Designing a minibinder against the ribonuclease P protein component

A surface crowded with lysines and arginines poses a chemical problem. Its charges invite acidic partners, but salt bridges compete with water, and the aromatic rings and long side-chain stems between those charges offer nonpolar contact instead. The protein component of ribonuclease P, the enzyme that trims precursor tRNA, presents such a surface.

The target sequence is: MLPKKNRLTKKKDFEKAYQKGRKFFLKSGDVIINIAENDKLDTRAGFLVGKSFSGKAAYRNKMKRTLREVFHQQLKNIKPGFDIVISCKSNNQNKEQINYTEAPRQLMKLLEKSKLLKK

The starting binder sequence is: SEQLRQQIVREFMEFMKDLFNHEEDLFQEIEENGEPGDDDDDDDEEAFRQRMMQSLFNQMPDMFEQFVDESLQ

Co-folded model of the target and the binder:
């Protein structure tokens, strides 16, 4: 479970991260992240999966949980001081082919590409 | 090659079309799932939508660069 101090929850904070943040994506991917610096000691993440991914709330909630678990597992390795909006769109016309293992891999690649991981 | 460049542009335009649809859904998701802040009650929904779309447009060159880099790698 992601600690409350690492959760992005307020509408204004989502909006700021989206408007002023930098967007990262993969050409053939469904996962997108928006990253903005914040004035805090902790990095926070919010997870958005809309109806373009699936009309079924259960599928959207499962994708949100899947992405949240990956972020939580990596939290110690993520640089502090950022607000991150993590979202998933669908490139797939066939709803029966939702691949919940690809989204974790894509998120990991995006964390690396955006240089959010500590080294 | 010119043929590769034309294919990359076509694929990018399709990606952007999907992204615009995704952005519309994200607007709704933020409105429905975001907690109100100090000044959220007075927010103009149309103004917020326009700011999201302007941000997407402003980032298009960087997004195209990312798309090209992946196509050539």
């Amino acid at each position: 479970m992601l600690p409350k101090k690492n959760r992005l929850t307020k509408k204004k904070d989502f909006e700021k991260a989206y408007q002023k943040g930098r967007k990262f994506f993969l050409k053939s991917g469904d996962v997108i992240i928006n990253i903005a610096e914040n004035d805090k000691l902790d990095t926070r993440a919010g997870f958005l999966v809309g109806k373009s991914f699936s009309g079924k709330a259960a599928y959207r909630n499962k994708m949100k949980r899947t992405l949240r678990e990956v972020f939580h597992q990596q939290l110690k390795n993520i640089k502090p001081g950022f607000d991150i909006v993590i979202s998933c769109k669908s490139n797939n016309q066939n709803k029966e082919q939702i691949n919940y293992t690809e989204a974790p891999r894509q998120l990991m690649k995006l964390l690396e590409k955006s240089k959010l991981l500590k080294k | 090659s010119e043929q590769l460049r034309q294919q990359i542009v076509r694929e990018f335009m399709e990606f952007m079309k999907d992204l615009f649809n995704h952005e519309e859904d994200l607007f709704q998701e933020i409105e429905e799932n975001g907690e109100p802040g100090d000044d959220d009650d007075d927010d103009d929904e149309e103004a917020f939508r326009q700011r999201m779309m302007q941000s997407l447009f402003n980032q298009m060159p960087d997004m195209f660069e990312q798309f090209v880099d992946e196509s050539l790698q």

Every structure and binding effect described here is predicted, and none has been measured. The binder has 73 residues, forming two helices joined by an acidic loop. Each variant is made from, and compared with, the best design so far, called the working design.

With Q59S installed, the binder is predicted to bind about as well as before. Gln59, in its second helix, hydrogen-bonds to the backbone of target Gly21 and Lys23, whereas the shorter serine makes no lasting contact. Those bonds appear dispensable, perhaps because water can replace them. The starting sequence remains the working design.

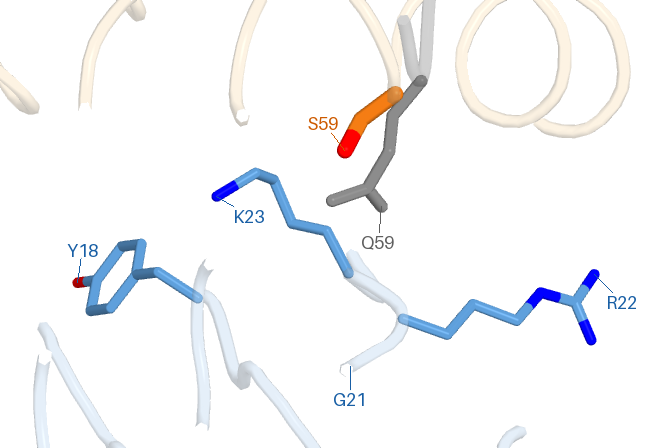
Q59S near target Gly21 and Lys23, with the old side chain gray, the new one orange and target residues blue. The close-ups each come from a single predicted structure, whose polar contacts are dashed; the text goes by what most predictions agree on, which may be fewer bonds.

Together, E11D, E23Q, D62N and E70K likely disfavor complex formation. Each gives up a salt bridge, to target Lys27, Lys23, Arg22 and Lys113 respectively. Binder Lys70 also abandons the glutamate's hold on target Leu26 and Lys27. Shedding so much negative charge against a basic surface plausibly hurts, though no single change can be blamed.

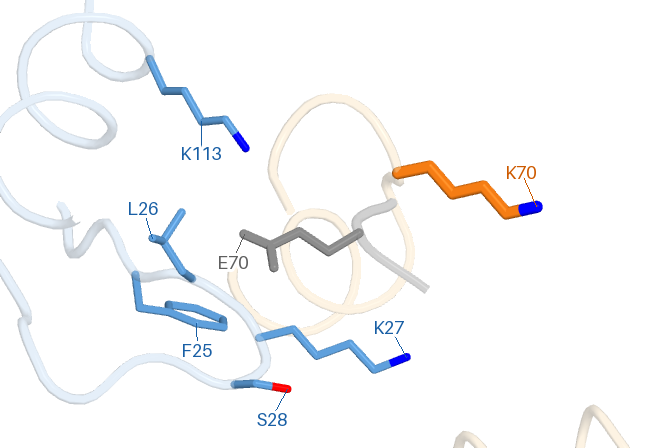
E70K near target Leu26, Lys27 and Lys113.

The binder bearing E29D, F48L, L56P and D62N is predicted to underperform the working design. Its Asp29 keeps the salt bridge to target Lys64, Leu48 and Pro56 keep their predecessors' partners, and Asn62 trades a salt bridge with target Arg22 for hydrogen bonds. These contacts explain little, but proline may strain the second helix.

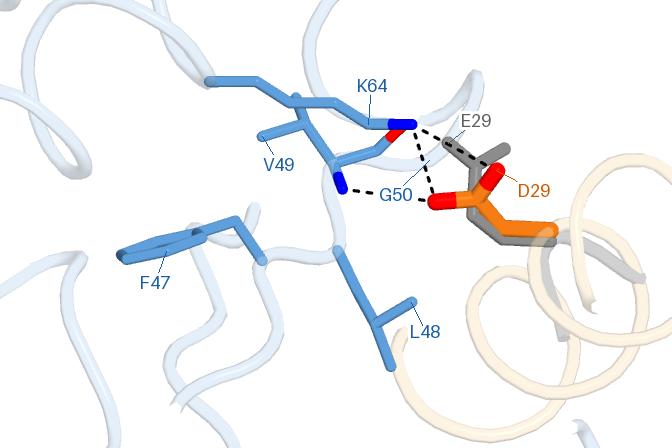
E29D near target Leu48, Val49 and Lys64.

The modeled complex suggests that F15Y, E23F, E31Q and S71T leave binding about the same. Binder Tyr15 still lies against target Phe25 and Lys89, Phe23 against target Tyr18, and Thr71 still bonds to target Lys27. Positions 23 and 31 lose their salt bridges, which seems tolerable here, although Gln31 keeps the backbone hydrogen bond to target Lys11. Nothing is carried forward.

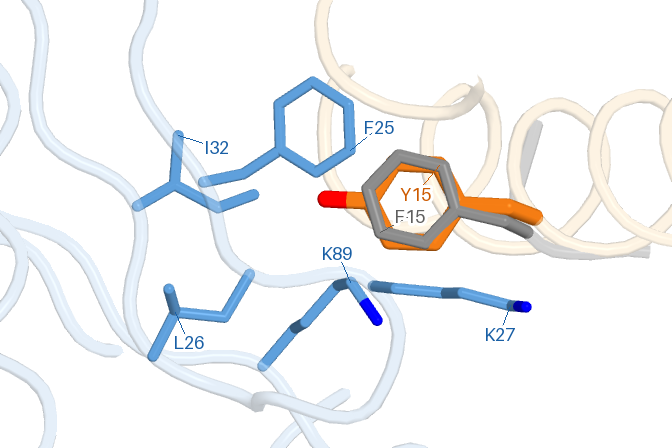
F15Y near target Phe25 and Lys89.

For L19E, H22L, E29S and E35Y, predicted binding falls far below the working design's. Binder Glu19 gains a salt bridge to target Lys89, but Leu22 cannot hydrogen-bond to target Ser87, and Ser29 loses the bridge to target Lys64. In the loop, Tyr35 rests on target Lys11 and Phe14 while the backbone pairing with Thr9 and Lys11 disappears. Several anchors thus go at once.

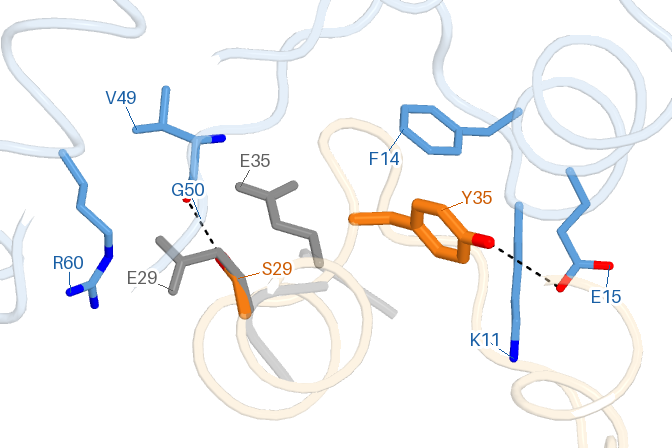
E35Y and E29S near target Lys11, Phe14 and Val49, with the old binder laid onto the new pose.

With D40V, Q66N, F67E and E70G installed, the binder is expected to be far inferior, and it finds no reliable placement. Binder Asp40 has no steady partner to lose, but Gln66, Phe67 and Glu70 normally grip the target from Lys23 to Lys27. Shortening the amide, swapping a ring for a charge and removing a side chain probably dismantle that grip.

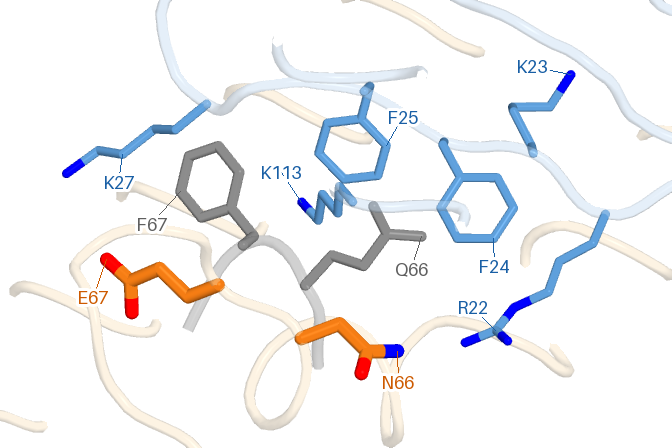
Q66N and F67E near target Phe25 and Lys27, with the variant laid onto the earlier design's pose.

E35R likely leaves complex formation unaffected, and the working design stays. Despite the charge reversal, the binder's loop keeps its backbone hydrogen bonds with target Thr9 and Lys11. This position seems to contribute mainly through its main chain.

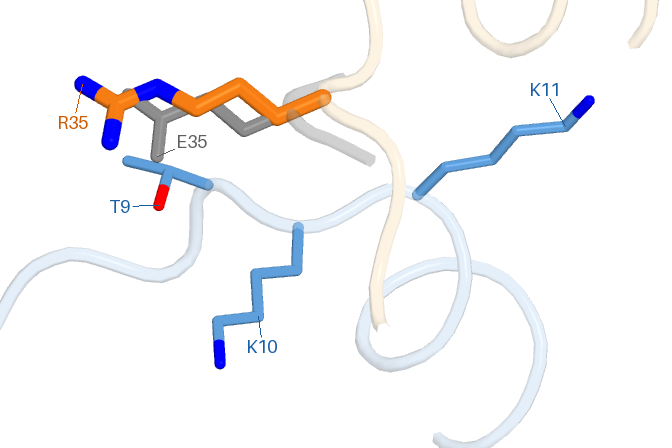
E35R beside target Thr9, Lys10 and Lys11.

The binder bearing H22Y is predicted to perform like the working design, and is not kept. Its histidine hydrogen-bonds to target Ser87, while tyrosine bonds to the Cys88 backbone and touches Ser52. Both rest against target Lys89, so either polar ring apparently suits this spot.

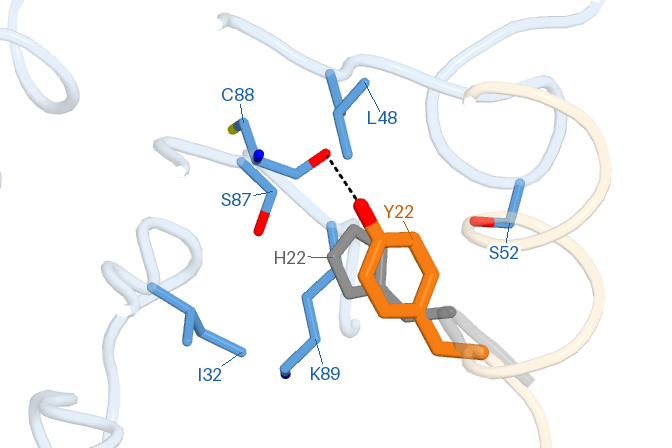
H22Y among target Ser52, Ser87, Cys88 and Lys89.

The modeled complex suggests that F67Y tightens binding, and it enters the working design. Both rings lie against target Phe25 and Lys27, and no new hydrogen bond appears, so the contacts do not explain the gain. Tyrosine may suit a partly exposed site by preserving nonpolar contact while offering water a hydroxyl.

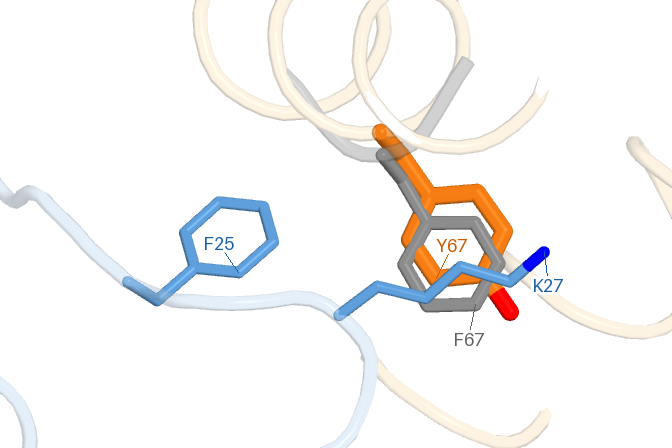
F67Y against target Phe25 and Lys27.

For E31D, D41Y, D62E and E70F, predicted binding falls below the working design's. Binder Asp31 and Glu62 retain their salt bridges, and Tyr41 gains contact with target Lys11, Lys12 and Glu15. However, binder positions 31 and 35 lose their backbone bonds to target Lys11, and Phe70 only grazes target Lys27, unable to bond to its backbone as glutamate does. The added rings seem poor compensation.

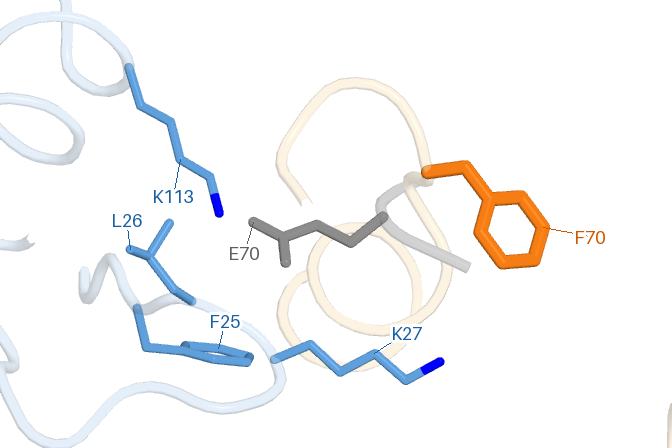
E70F near target Leu26, Lys27 and Lys113.

With I30V, D43E, L56V and Q59N installed, the binder is expected to be inferior. Its Val30 still meets target Lys11, Phe14 and Leu48 but no longer reaches Tyr18, and Val56 scarcely meets target Lys23. Binder Asn59 preserves the glutamine's hydrogen bonds, and position 43 stays unengaged. The smaller valines, which also favor helices less, are plausible causes.

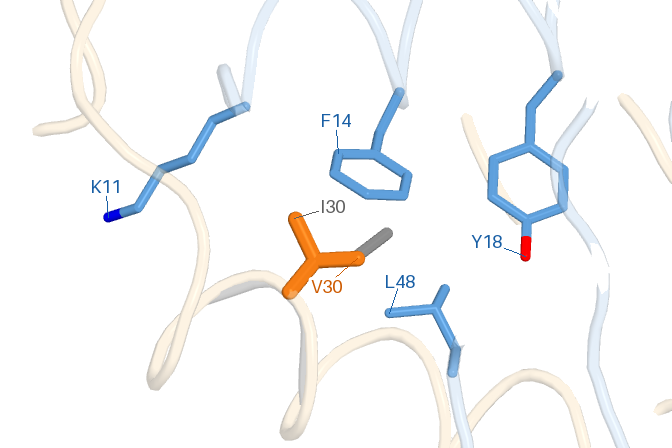
I30V among target Lys11, Phe14, Tyr18 and Leu48.

Together, F15Y, H22K, D38R and M63K likely disfavor complex formation strongly, leaving no dependable bound arrangement. The binder gains positive charge where His22 meets target Lys89, Asp38 brushes target Lys10, and Met63 covers target Lys23 and Phe25. Repulsion is a reasonable inference, especially since F15Y is tolerated in an earlier variant.

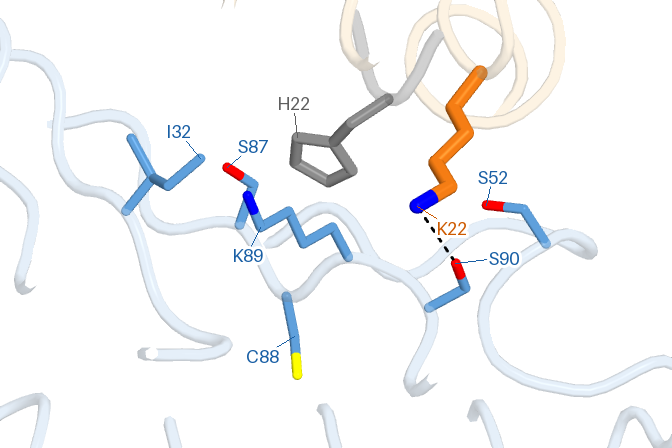
H22K near target Ser87 and Lys89.

The binder bearing F15Y, F48M, S55A and E70Q is predicted to outperform the working design, and replaces it. Its Gln70 loses the salt bridge to target Lys113 but bonds to the backbone of both Phe25 and Lys27, as an amide can donate and accept. Binder Tyr15 adds contact with target Lys89, Met48 stays against target Glu15, and helix-favoring Ala55 gives up a bond to the target's Tyr18 backbone. The credit cannot be divided among them.

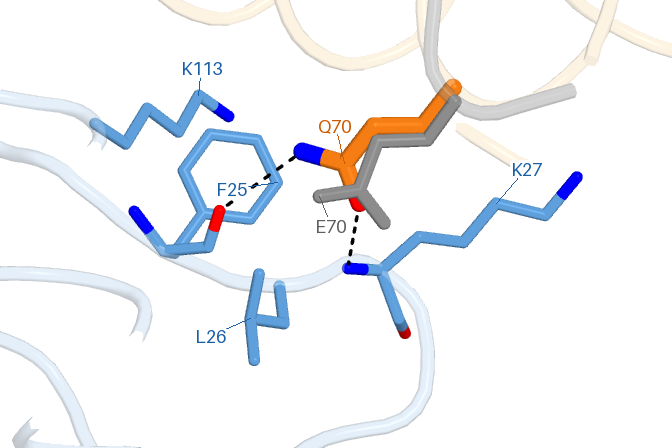
E70Q beside target Phe25, Leu26 and Lys27.

The modeled complex suggests that L19F, E31R, E35T and D62G loosen binding. Binder Phe19 gains contact with target Phe25, Ile32 and Lys89, and Thr35 preserves the backbone pairing. But Arg31 loses both the salt bridge and the backbone bond to target Lys11, and Gly62 releases target Arg22, losses that may outweigh the extra packing.

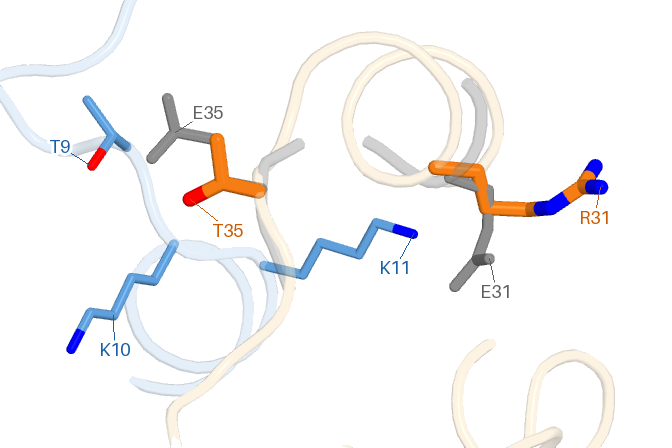
E35T and E31R near target Thr9, Lys10 and Lys11.

For Y15M, E35N, Y67S and Q70E, predicted binding falls far below the working design's, with no convincing placement. Glutamate at binder position 70 has served before, and position 35 has tolerated arginine. Suspicion therefore falls on removing both binder tyrosines that lie against target Phe25, though neither change is tested alone.

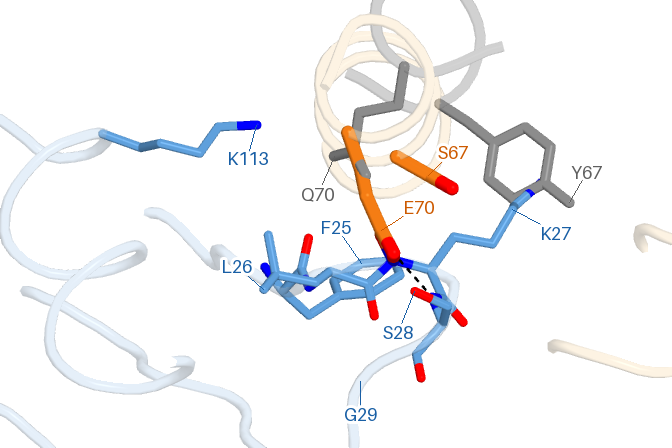
Q70E and Y67S near target Phe25, Leu26 and Lys27.

With E29R, D40E, R51M and D62E installed, the binder is expected to be far inferior. Its Arg29 forfeits the bridge to target Lys64 and sits near the like charges of Lys51 and Arg60, a probable penalty. Binder Met51 also loses a bridge to target Glu15 and Glu40 leaves target Lys12, while Glu62 stays paired with target Arg22.

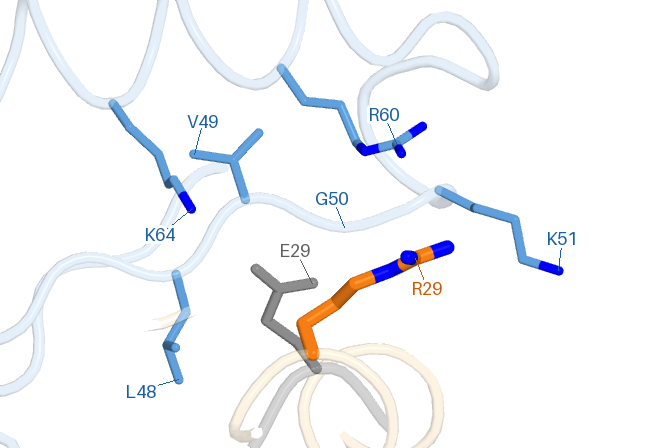
E29R near target Lys51, Arg60 and Lys64.

Together, R5M, L19M, E23T and E45P likely favor complex formation, and all are kept. Where binder Leu19 only brushes the target, flexible Met19 settles against Lys23, Ile32 and Lys89. Binder Thr23 exchanges a salt bridge with target Lys23 for a hydrogen bond to Tyr18. Positions 5 and 45 make no steady contact, so a closer fit at 19 and 23 is the simplest reading, though effects on folding remain possible.

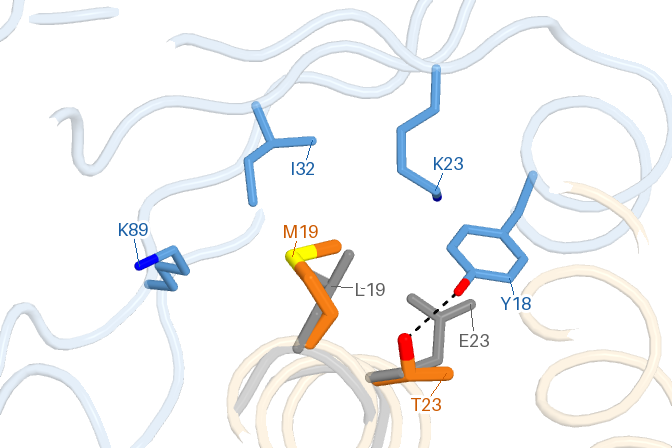
L19M and E23T among target Tyr18, Lys23, Ile32 and Lys89.

This variant is the best overall, predicted to bind far better than the start through a confidently modeled interface. It carries R5M, F15Y, L19M, E23T, E45P, F48M, S55A, F67Y and E70Q.

Its sequence is: SEQLMQQIVREFMEYMKDMFNHTEDLFQEIEENGEPGDDDDDDDPEAMRQRMMQALFNQMPDMFEQYVDQSLQ

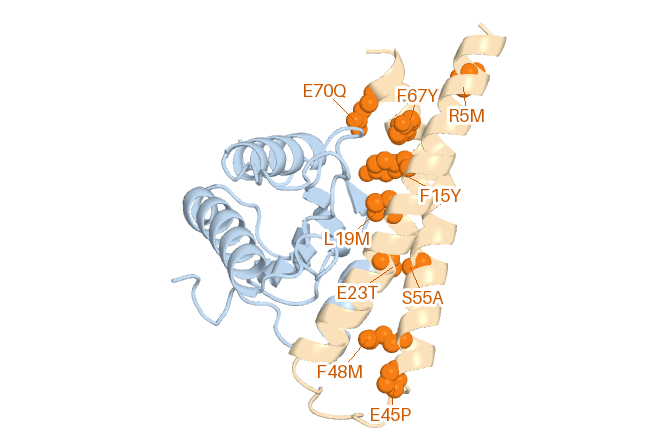
The final complex, with the target pale blue, the binder pale orange and side chains that differ from the start as orange spheres.

The predictions favor a binder that covers the target's nonpolar patches and bonds to its exposed backbone. Around target Phe25 and Lys27, that means rings at binder positions 15 and 67, with the clearest evidence for Tyr67, supported by Met63 and glutamines at 66 and 70. The better designs also have Ile30 against target Phe14 and Leu48, Met19 and Leu56 against target Lys23, and a polar ring at 22 beside target Lys89.

Charge appears to matter by location. The predictions favor acids at binder positions 29 and 62, facing target Lys64 and Arg22, Arg51 facing target Glu15, and intact backbone bonds from positions 31 and 35 to target Lys11. Neutral side chains can serve at 23 and 70, and positions 35 and 59 tolerate some substitution. Although the evidence comes largely from grouped changes, it argues against positive charge at binder positions 22, 29, 31, 63 and 70, proline or glycine within the second helix's binding face, and smaller side chains over the nonpolar patches.